Mutating a nanobody against a DUF1203 protein

The target was a DUF1203 domain-containing protein from Actinomycetes.

Target sequence, possibly a single domain of the protein: MDVRAVPAEVLAGLRRADDAGRARAAETTEAGGHPLRCCLTRARPGDRIVLLSYAPLLRWAAETGCDPGPYLETGPVFVHAEPCAGHPGGWPAGFHGGHRVLRAYSADGRILGGRIGEPEELPLIAAELLADPANAVLHVRAVEYGCFLHEVRRA

Starting nanobody, numbered sequentially rather than by an antibody scheme: EVQLQASGGGLVQAGGSLRLSCAASGSDFTLPVVAWYRQSPGKERELVAKSALDVSKYADSVKGRFTISNDAAKNTVDLQMNSLKPEDTAVYYCNADFYLRTGRYTERVDVWGQGTQVTVSS

Co-folded model of the target and the binder:
Amino acid sequence: MDVRAVPAEVLAGLRRADDAGRARAAETTEAGGHPLRCCLTRARPGDRIVLLSYAPLLRWAAETGCDPGPYLETGPVFVHAEPCAGHPGGWPAGFHGGHRVLRAYSADGRILGGRIGEPEELPLIAAELLADPANAVLHVRAVEYGCFLHEVRRA
Amino acid sequence: EVQLQASGGGLVQAGGSLRLSCAASGSDFTLPVVAWYRQSPGKERELVAKSALDVSKYADSVKGRFTISNDAAKNTVDLQMNSLKPEDTAVYYCNADFYLRTGRYTERVDVWGQGTQVTVSS
């Protein structure tokens, strides 16, 4: 499976103007702990971070030529304020602190369903969902706040 | 129609090994999601090992001793059982539970093999 952070080239554009058309100000986090979608790690105290509006299906549409229509969704994501090393691949150790929803999308960007699991269950749930060829991409999301965390694709 | 046949059970001494095999017939498709379960007398059936794509999961009681593997060329899923203990004595079942897309239609495949008895003596 291919576990993906938001790509560095996408983030370069978002740091100039996010998916709501805004240039967002960076801040220094005192407490840390924010889930960073640039690298799939948790912010440390003192890290420089920024909260951006992000629409993952816009990138899917650009890649595939599909029109997700009303299933487009824009929401908040924390990232490092500056370029970072990114995510080397695989399920991110220590990133998922609680249960998550894995939302399945068709190639045309339509929601086909989803499943909830604890962090240790997520790799198997993702593999089971992606074993169905109708599911083209998964979005891993927080449950209570619903925020996008990262994609999962077949390798 | 997909059918599963479990084999490889038998009587073995504690510390020994067995290899169970789950053969698929009636289809040319690779089985993307396959599991091994076991059931001891008077207990509920429990998951032993599951394979989905490139992910394998094991019950805590068998981690490090059992290995699930796929042979896509033969449409078999094997369970290698090493360092067997008397508490591993059970009837072992294989299961395939996945979605098969045929043209415009999606069909759920949820099939079970007949069980194979594993008995581990002390």

Every structure and effect on binding described here came from a structure prediction model, so each is presumably a sensible guess, but none was measured.

Round 1 changed A to K at position 52, in the nanobody's CDR2, and the predicted effect was strongly negative. A52 had rested against A127 and E128 on a target helix. With lysine there, the model could no longer place the nanobody with confidence. A positive charge near E128 might look attractive, but the long side chain probably had no room. The starting design remained the reference, the best design so far and the base for the next mutation.

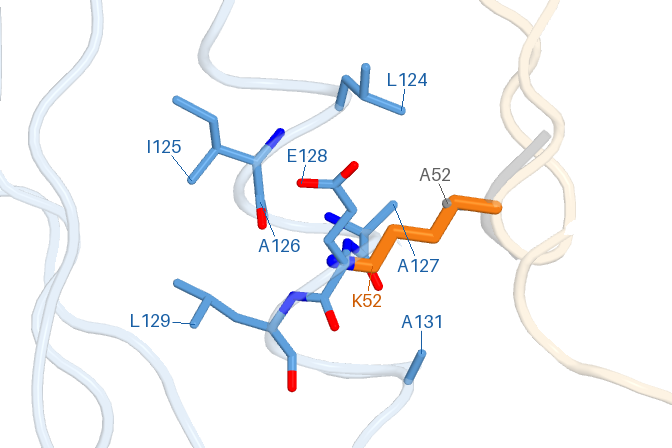
A to K at position 52, overlaid on the earlier pose near target A127 and E128, with the old side chain in gray, the new one in orange and target residues in blue. Only one of the repeated predictions is pictured each time, with dashes for its possible hydrogen bonds; the discussion ignores those that don't recur across predictions.

In round 2, D to R at position 54 had a large negative predicted effect. This CDR2 aspartate had made a hydrogen bond to the backbone of the target's M1, and the arginine variant had no reliable pose. Aspartate is short and accepts hydrogen bonds, whereas arginine is long and donates them, so it was probably a poor partner for that piece of backbone.

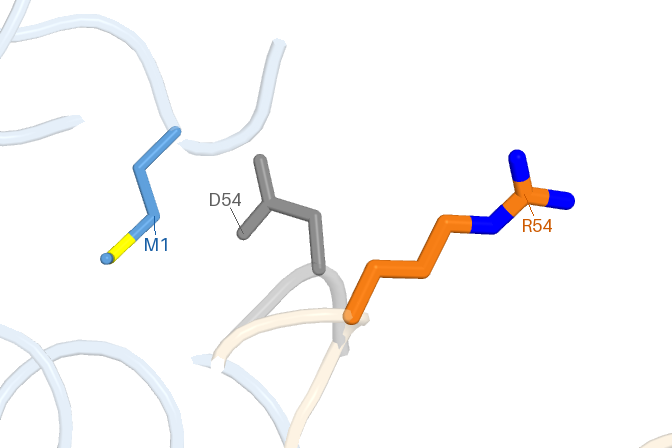
D to R at position 54, with target M1.

Round 3 tried V to Y at position 33, in CDR1. The predicted effect was sharply negative. V33 had only grazed the target's A131, yet tyrosine left the model unsure how the proteins fitted together. A light contact does not imply spare room, and the ring may have crowded either the target or the nanobody's own loops.

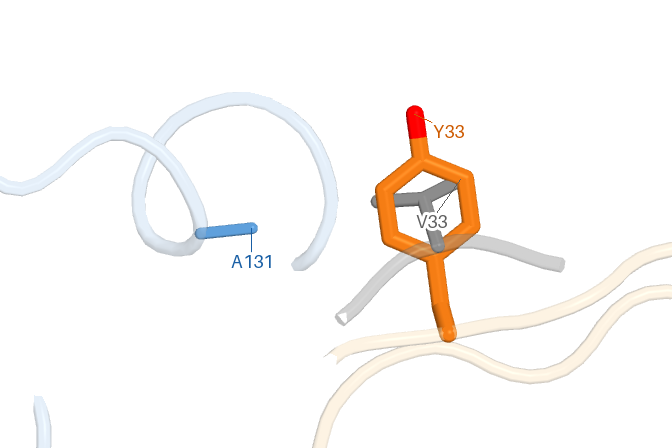
V to Y at position 33, with target A131.

For L to V at position 53, in round 4, the predicted effect was strongly negative. L53, in CDR2, had lain against the target's A127, L130 and A131, a hydrophobic patch along the helix. No dependable pose emerged with valine. It is also hydrophobic, but shorter and branched closer to the backbone, so it probably could not cover the same surface.

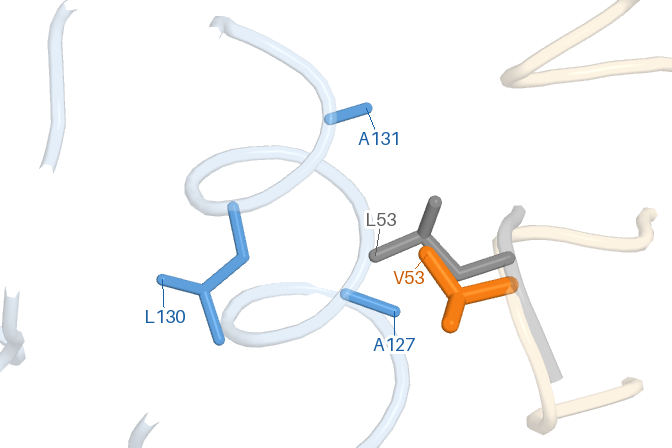
L to V at position 53, with target A127, L130 and A131.

Round 5 swapped K to Q at position 50, with a heavily negative predicted effect. This CDR2 lysine had formed a salt bridge with the target's E128, and with glutamine the binding mode became uncertain. Glutamine can make hydrogen bonds but carries no charge, which suggested that the charge pair helped hold the nanobody in place.

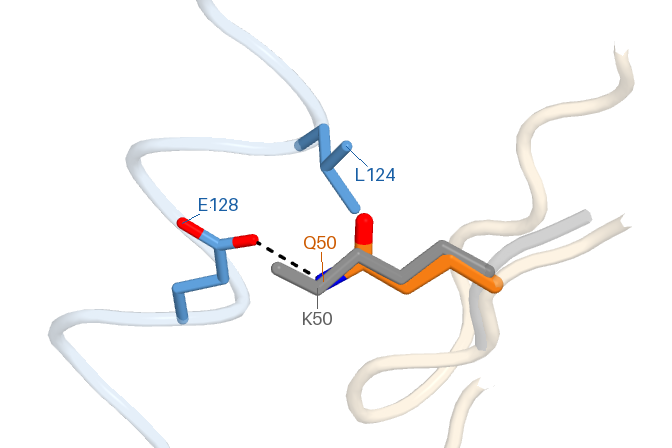
K to Q at position 50, with target L124 and E128.

A to L at position 52 followed in round 6, and its predicted effect was very negative. Where alanine had fitted against the target's A127 and E128, leucine yielded no trustworthy complex. Since an uncharged side chain fared as poorly as lysine, size looked a likelier cause than charge.

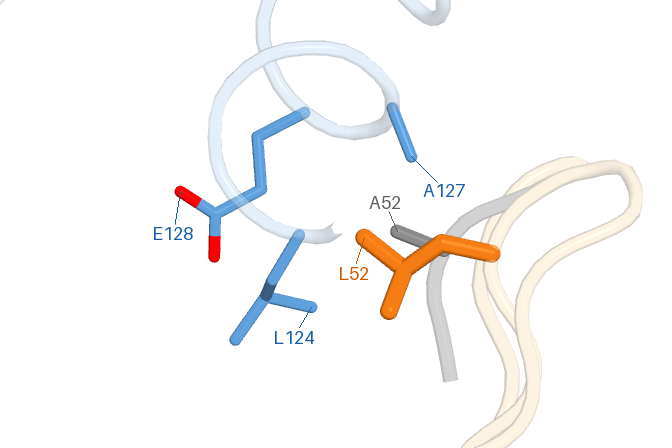
A to L at position 52, with target L124, A127 and E128.

Round 7 made the mutation A to H at position 52. The predicted effect was again strongly negative. Alanine's close fit to the target's A127 and E128 gave way to an unsettled pose. Histidine's rigid ring is much larger than a methyl group and probably kept CDR2 from approaching the helix.

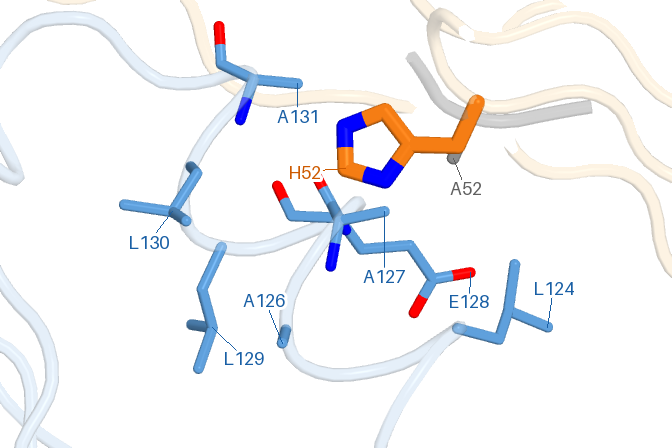
A to H at position 52, overlaid on the earlier pose near target A127, E128 and A131.

In round 8, E to D at position 107 had an essentially neutral predicted effect. Neither residue at this CDR3 position made a lasting contact with the target. The mutation kept the negative charge and only shortened the side chain, so there was little reason for the interface to respond. It was not carried forward.

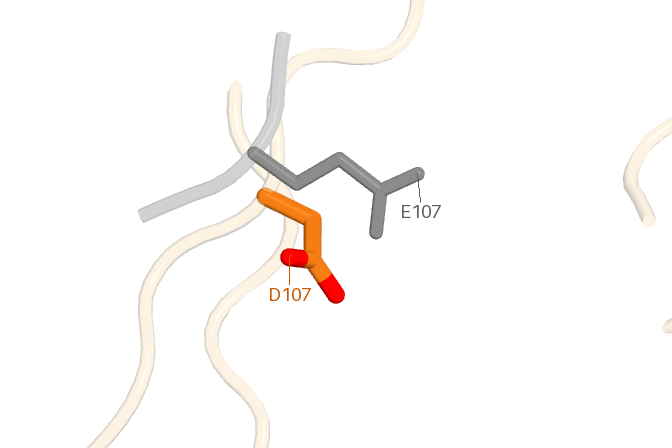
E to D at position 107, with the old nanobody overlaid on the new pose and no target residue near enough to draw.

Round 9 changed P to M at position 32, and the predicted effect was negative. P32, in CDR1, had sat against the target's A131, while the methionine variant could not be placed reliably. Proline offers a compact nonpolar surface and restrains the backbone. Methionine is nonpolar too, but long and flexible, and may have loosened the loop.

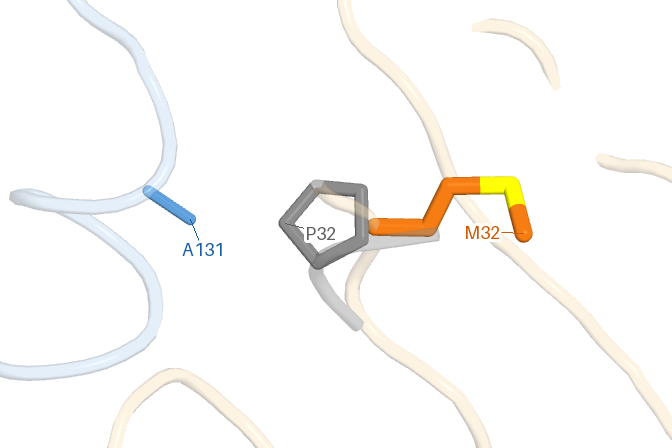
P to M at position 32, with target A131.

Round 10 changed K to V at position 57, and the predicted effect was positive. Both the old lysine and the new valine at this CDR2 position leaned on the target's L124. The partner stayed the same, but a compact hydrophobic side chain probably suited that leucine better than a flexible chain ending in a charge. The V57 design became the reference.

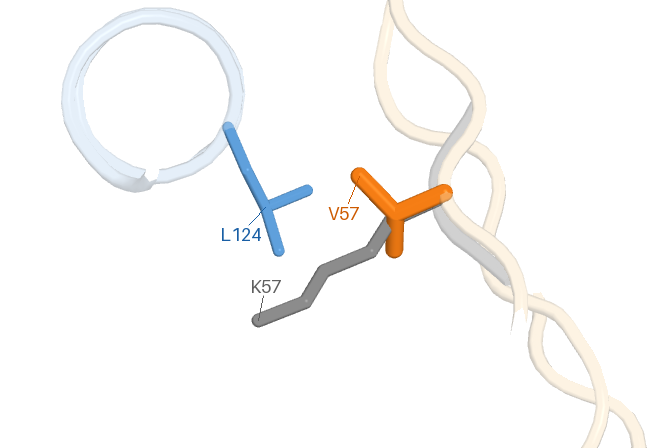
K to V at position 57, with target L124.

With Y to N at position 99, in round 11, the predicted effect was roughly neutral. The CDR3 tyrosine had rested against the target's D132, in the loop after the helix, and asparagine made a hydrogen bond to that residue instead. The new polar interaction may have roughly made up for the lost ring. The reference kept Y99.

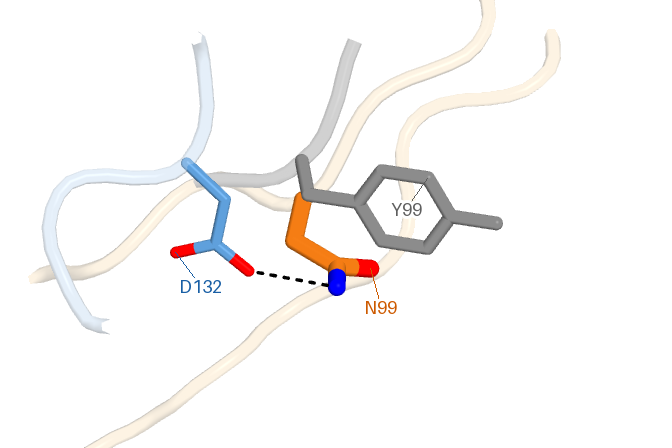
Y to N at position 99, with target D132.

Round 12 tried V to M at position 57, which had a negative predicted effect. Methionine still touched the target's L124, as valine had, so the contacts alone did not explain the difference. Hydrophobic character was apparently not enough. Valine had now outperformed both lysine and methionine, which suggested a preference for a short, less flexible side chain, and it stayed.

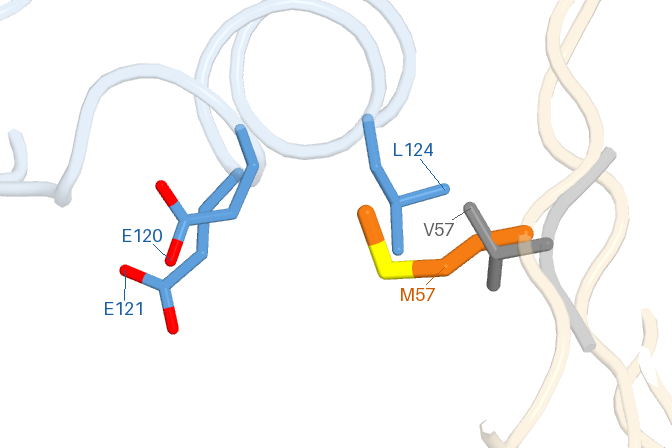
V to M at position 57, with target E120, E121 and L124.

In round 13 came A to E at position 52, and the predicted effect was severely negative. The alanine had been tucked against the target's A127 and E128, and glutamate produced no convincing pose. Repulsion from E128 may have contributed, but lysine had fared badly too, so crowding remained the simplest shared explanation.

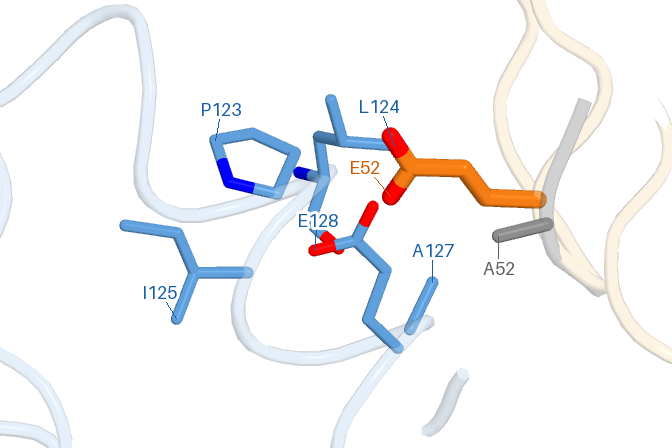
A to E at position 52, overlaid on the earlier pose near target L124, A127 and E128.

For round 14, T to R at position 102, the predicted effect was positive. Neither threonine nor arginine at this CDR3 position held a steady contact with the target, but the nanobody's T106 now rested against the target's P133. The benefit was probably indirect, perhaps through a shift in the loop or a broad attraction to this acidic part of the target. R102 joined V57 in the reference.

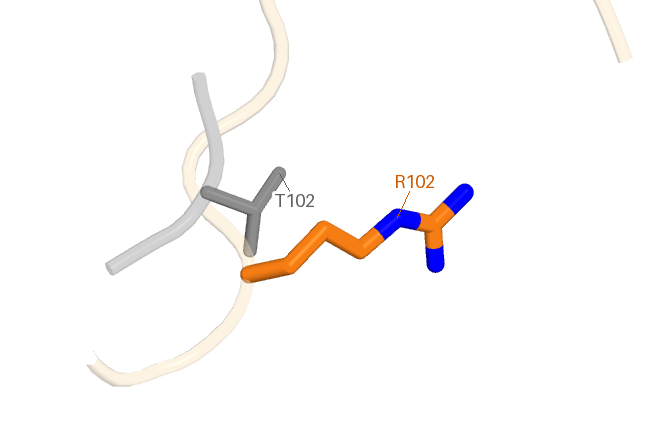
T to R at position 102, with no target residue close enough to show.

Round 15 changed A to N at position 52, with a strongly negative predicted effect. Alanine's contacts with the target's A127 and E128 again gave way to a complex the model could not settle. Asparagine is neutral and fairly small, so even modest extra bulk seemed too much for this spot.

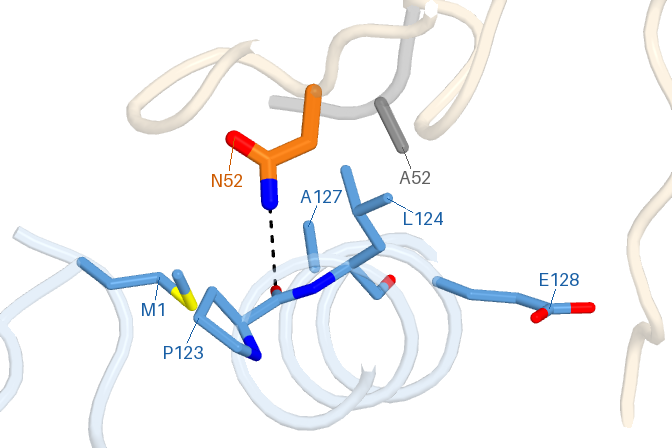
A to N at position 52, with target L124, A127 and E128 among the residues drawn.

Round 16 repeated L to V at position 53, now alongside V57 and R102. The predicted effect was strongly negative here too. This time there was a pose to inspect: leucine in the reference touched the target's A127 and L130, whereas valine touched A127 and A131. The loss of L130 supported the idea that leucine's extra reach mattered.

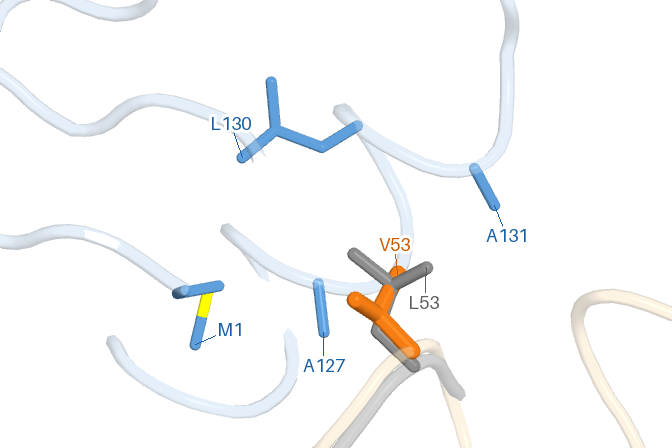
L to V at position 53, with target M1, A127, L130 and A131.

In round 17, D to V at position 97 had a positive predicted effect. This CDR3 position had no persistent target contact before or after, but the nanobody's L53 regained its contact with the target's A131. Removing a negative charge may have eased the approach to an acidic surface, or valine may have steadied the base of the loop. The contacts could not distinguish these ideas. V97 was added to the reference.

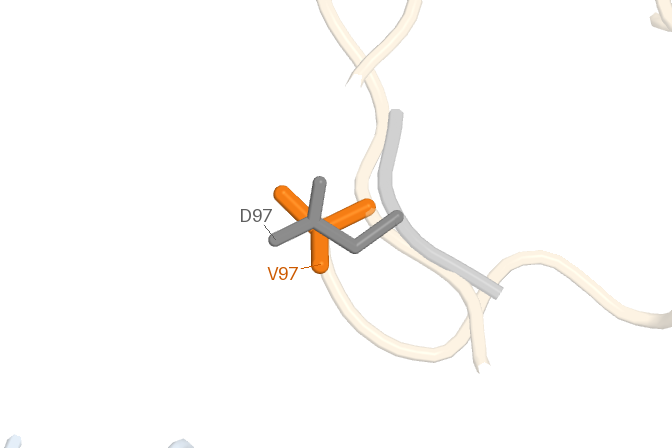
D to V at position 97, with no target residue within drawing range.

Round 18 changed P to G at position 32, and the predicted effect was negative. Proline had sat firmly against the target's A131, which glycine only brushed. The nanobody's V33 picked up a contact with the target's E128, but that apparently did not compensate. Both glycine and methionine free a backbone that proline restrains, so the ring's stiffness may have mattered along with its surface. P32 was retained.

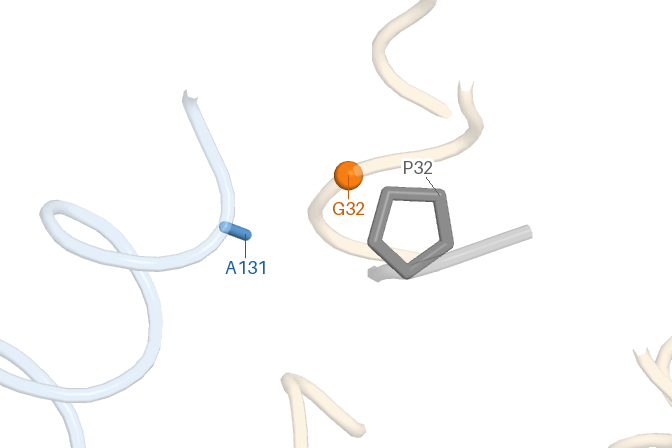
P to G at position 32, with target A131.

The best design overall was the reference from round 17, carrying K to V at position 57, T to R at position 102 and D to V at position 97. Its predicted binding was far better than that of the starting nanobody, and its interface was modelled with confidence.

Final nanobody: EVQLQASGGGLVQAGGSLRLSCAASGSDFTLPVVAWYRQSPGKERELVAKSALDVSVYADSVKGRFTISNDAAKNTVDLQMNSLKPEDTAVYYCNAVFYLRRGRYTERVDVWGQGTQVTVSS

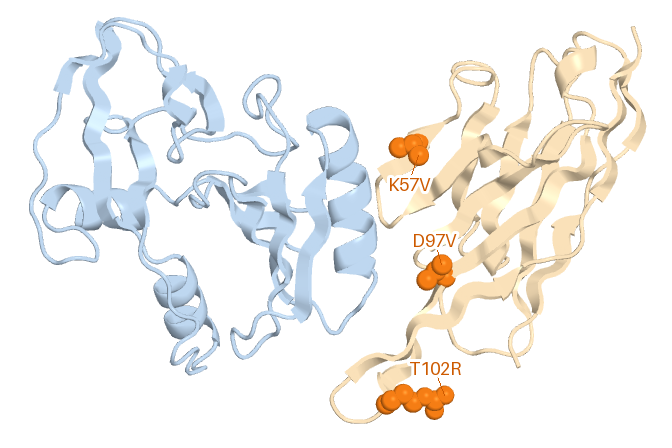
The whole final complex, with the target in pale blue, the nanobody in pale orange and the side chains that differ from the start as orange spheres.

Taken together, the predictions favored a close fit of CDR2 against the target helix running from P123 to A131. That meant alanine at nanobody position 52, facing target A127 and E128, and leucine at 53, long enough to reach target L130 as well as A127 and A131. At position 57, a compact valine suited target L124. The nanobody's V55 also lay on target P123, L124 and A127, though it was never varied. Around this core, the model preferred a positively charged lysine at 50 to pair with target E128, aspartate at 54 to bond with the backbone of target M1, and proline at 32 against target A131.

CDR3 looked more adaptable. In the final model, the nanobody's Y99 touched target A131, D132 and P133, its R101 lay against P133, and its T106 touched P133 and hydrogen bonded to D132. Position 99 had tolerated asparagine as well as tyrosine. The predictions also favored valine at 97 and arginine at 102, both without steady target contacts and both making the loop's net charge more positive, though charge was not shown to be the cause.

The changes to avoid, by these predictions, were added bulk at position 52, a large ring at 33, a shorter side chain at 53, loss of the charge at 50, arginine at 54, long flexible side chains at 57, and replacement of the proline at 32.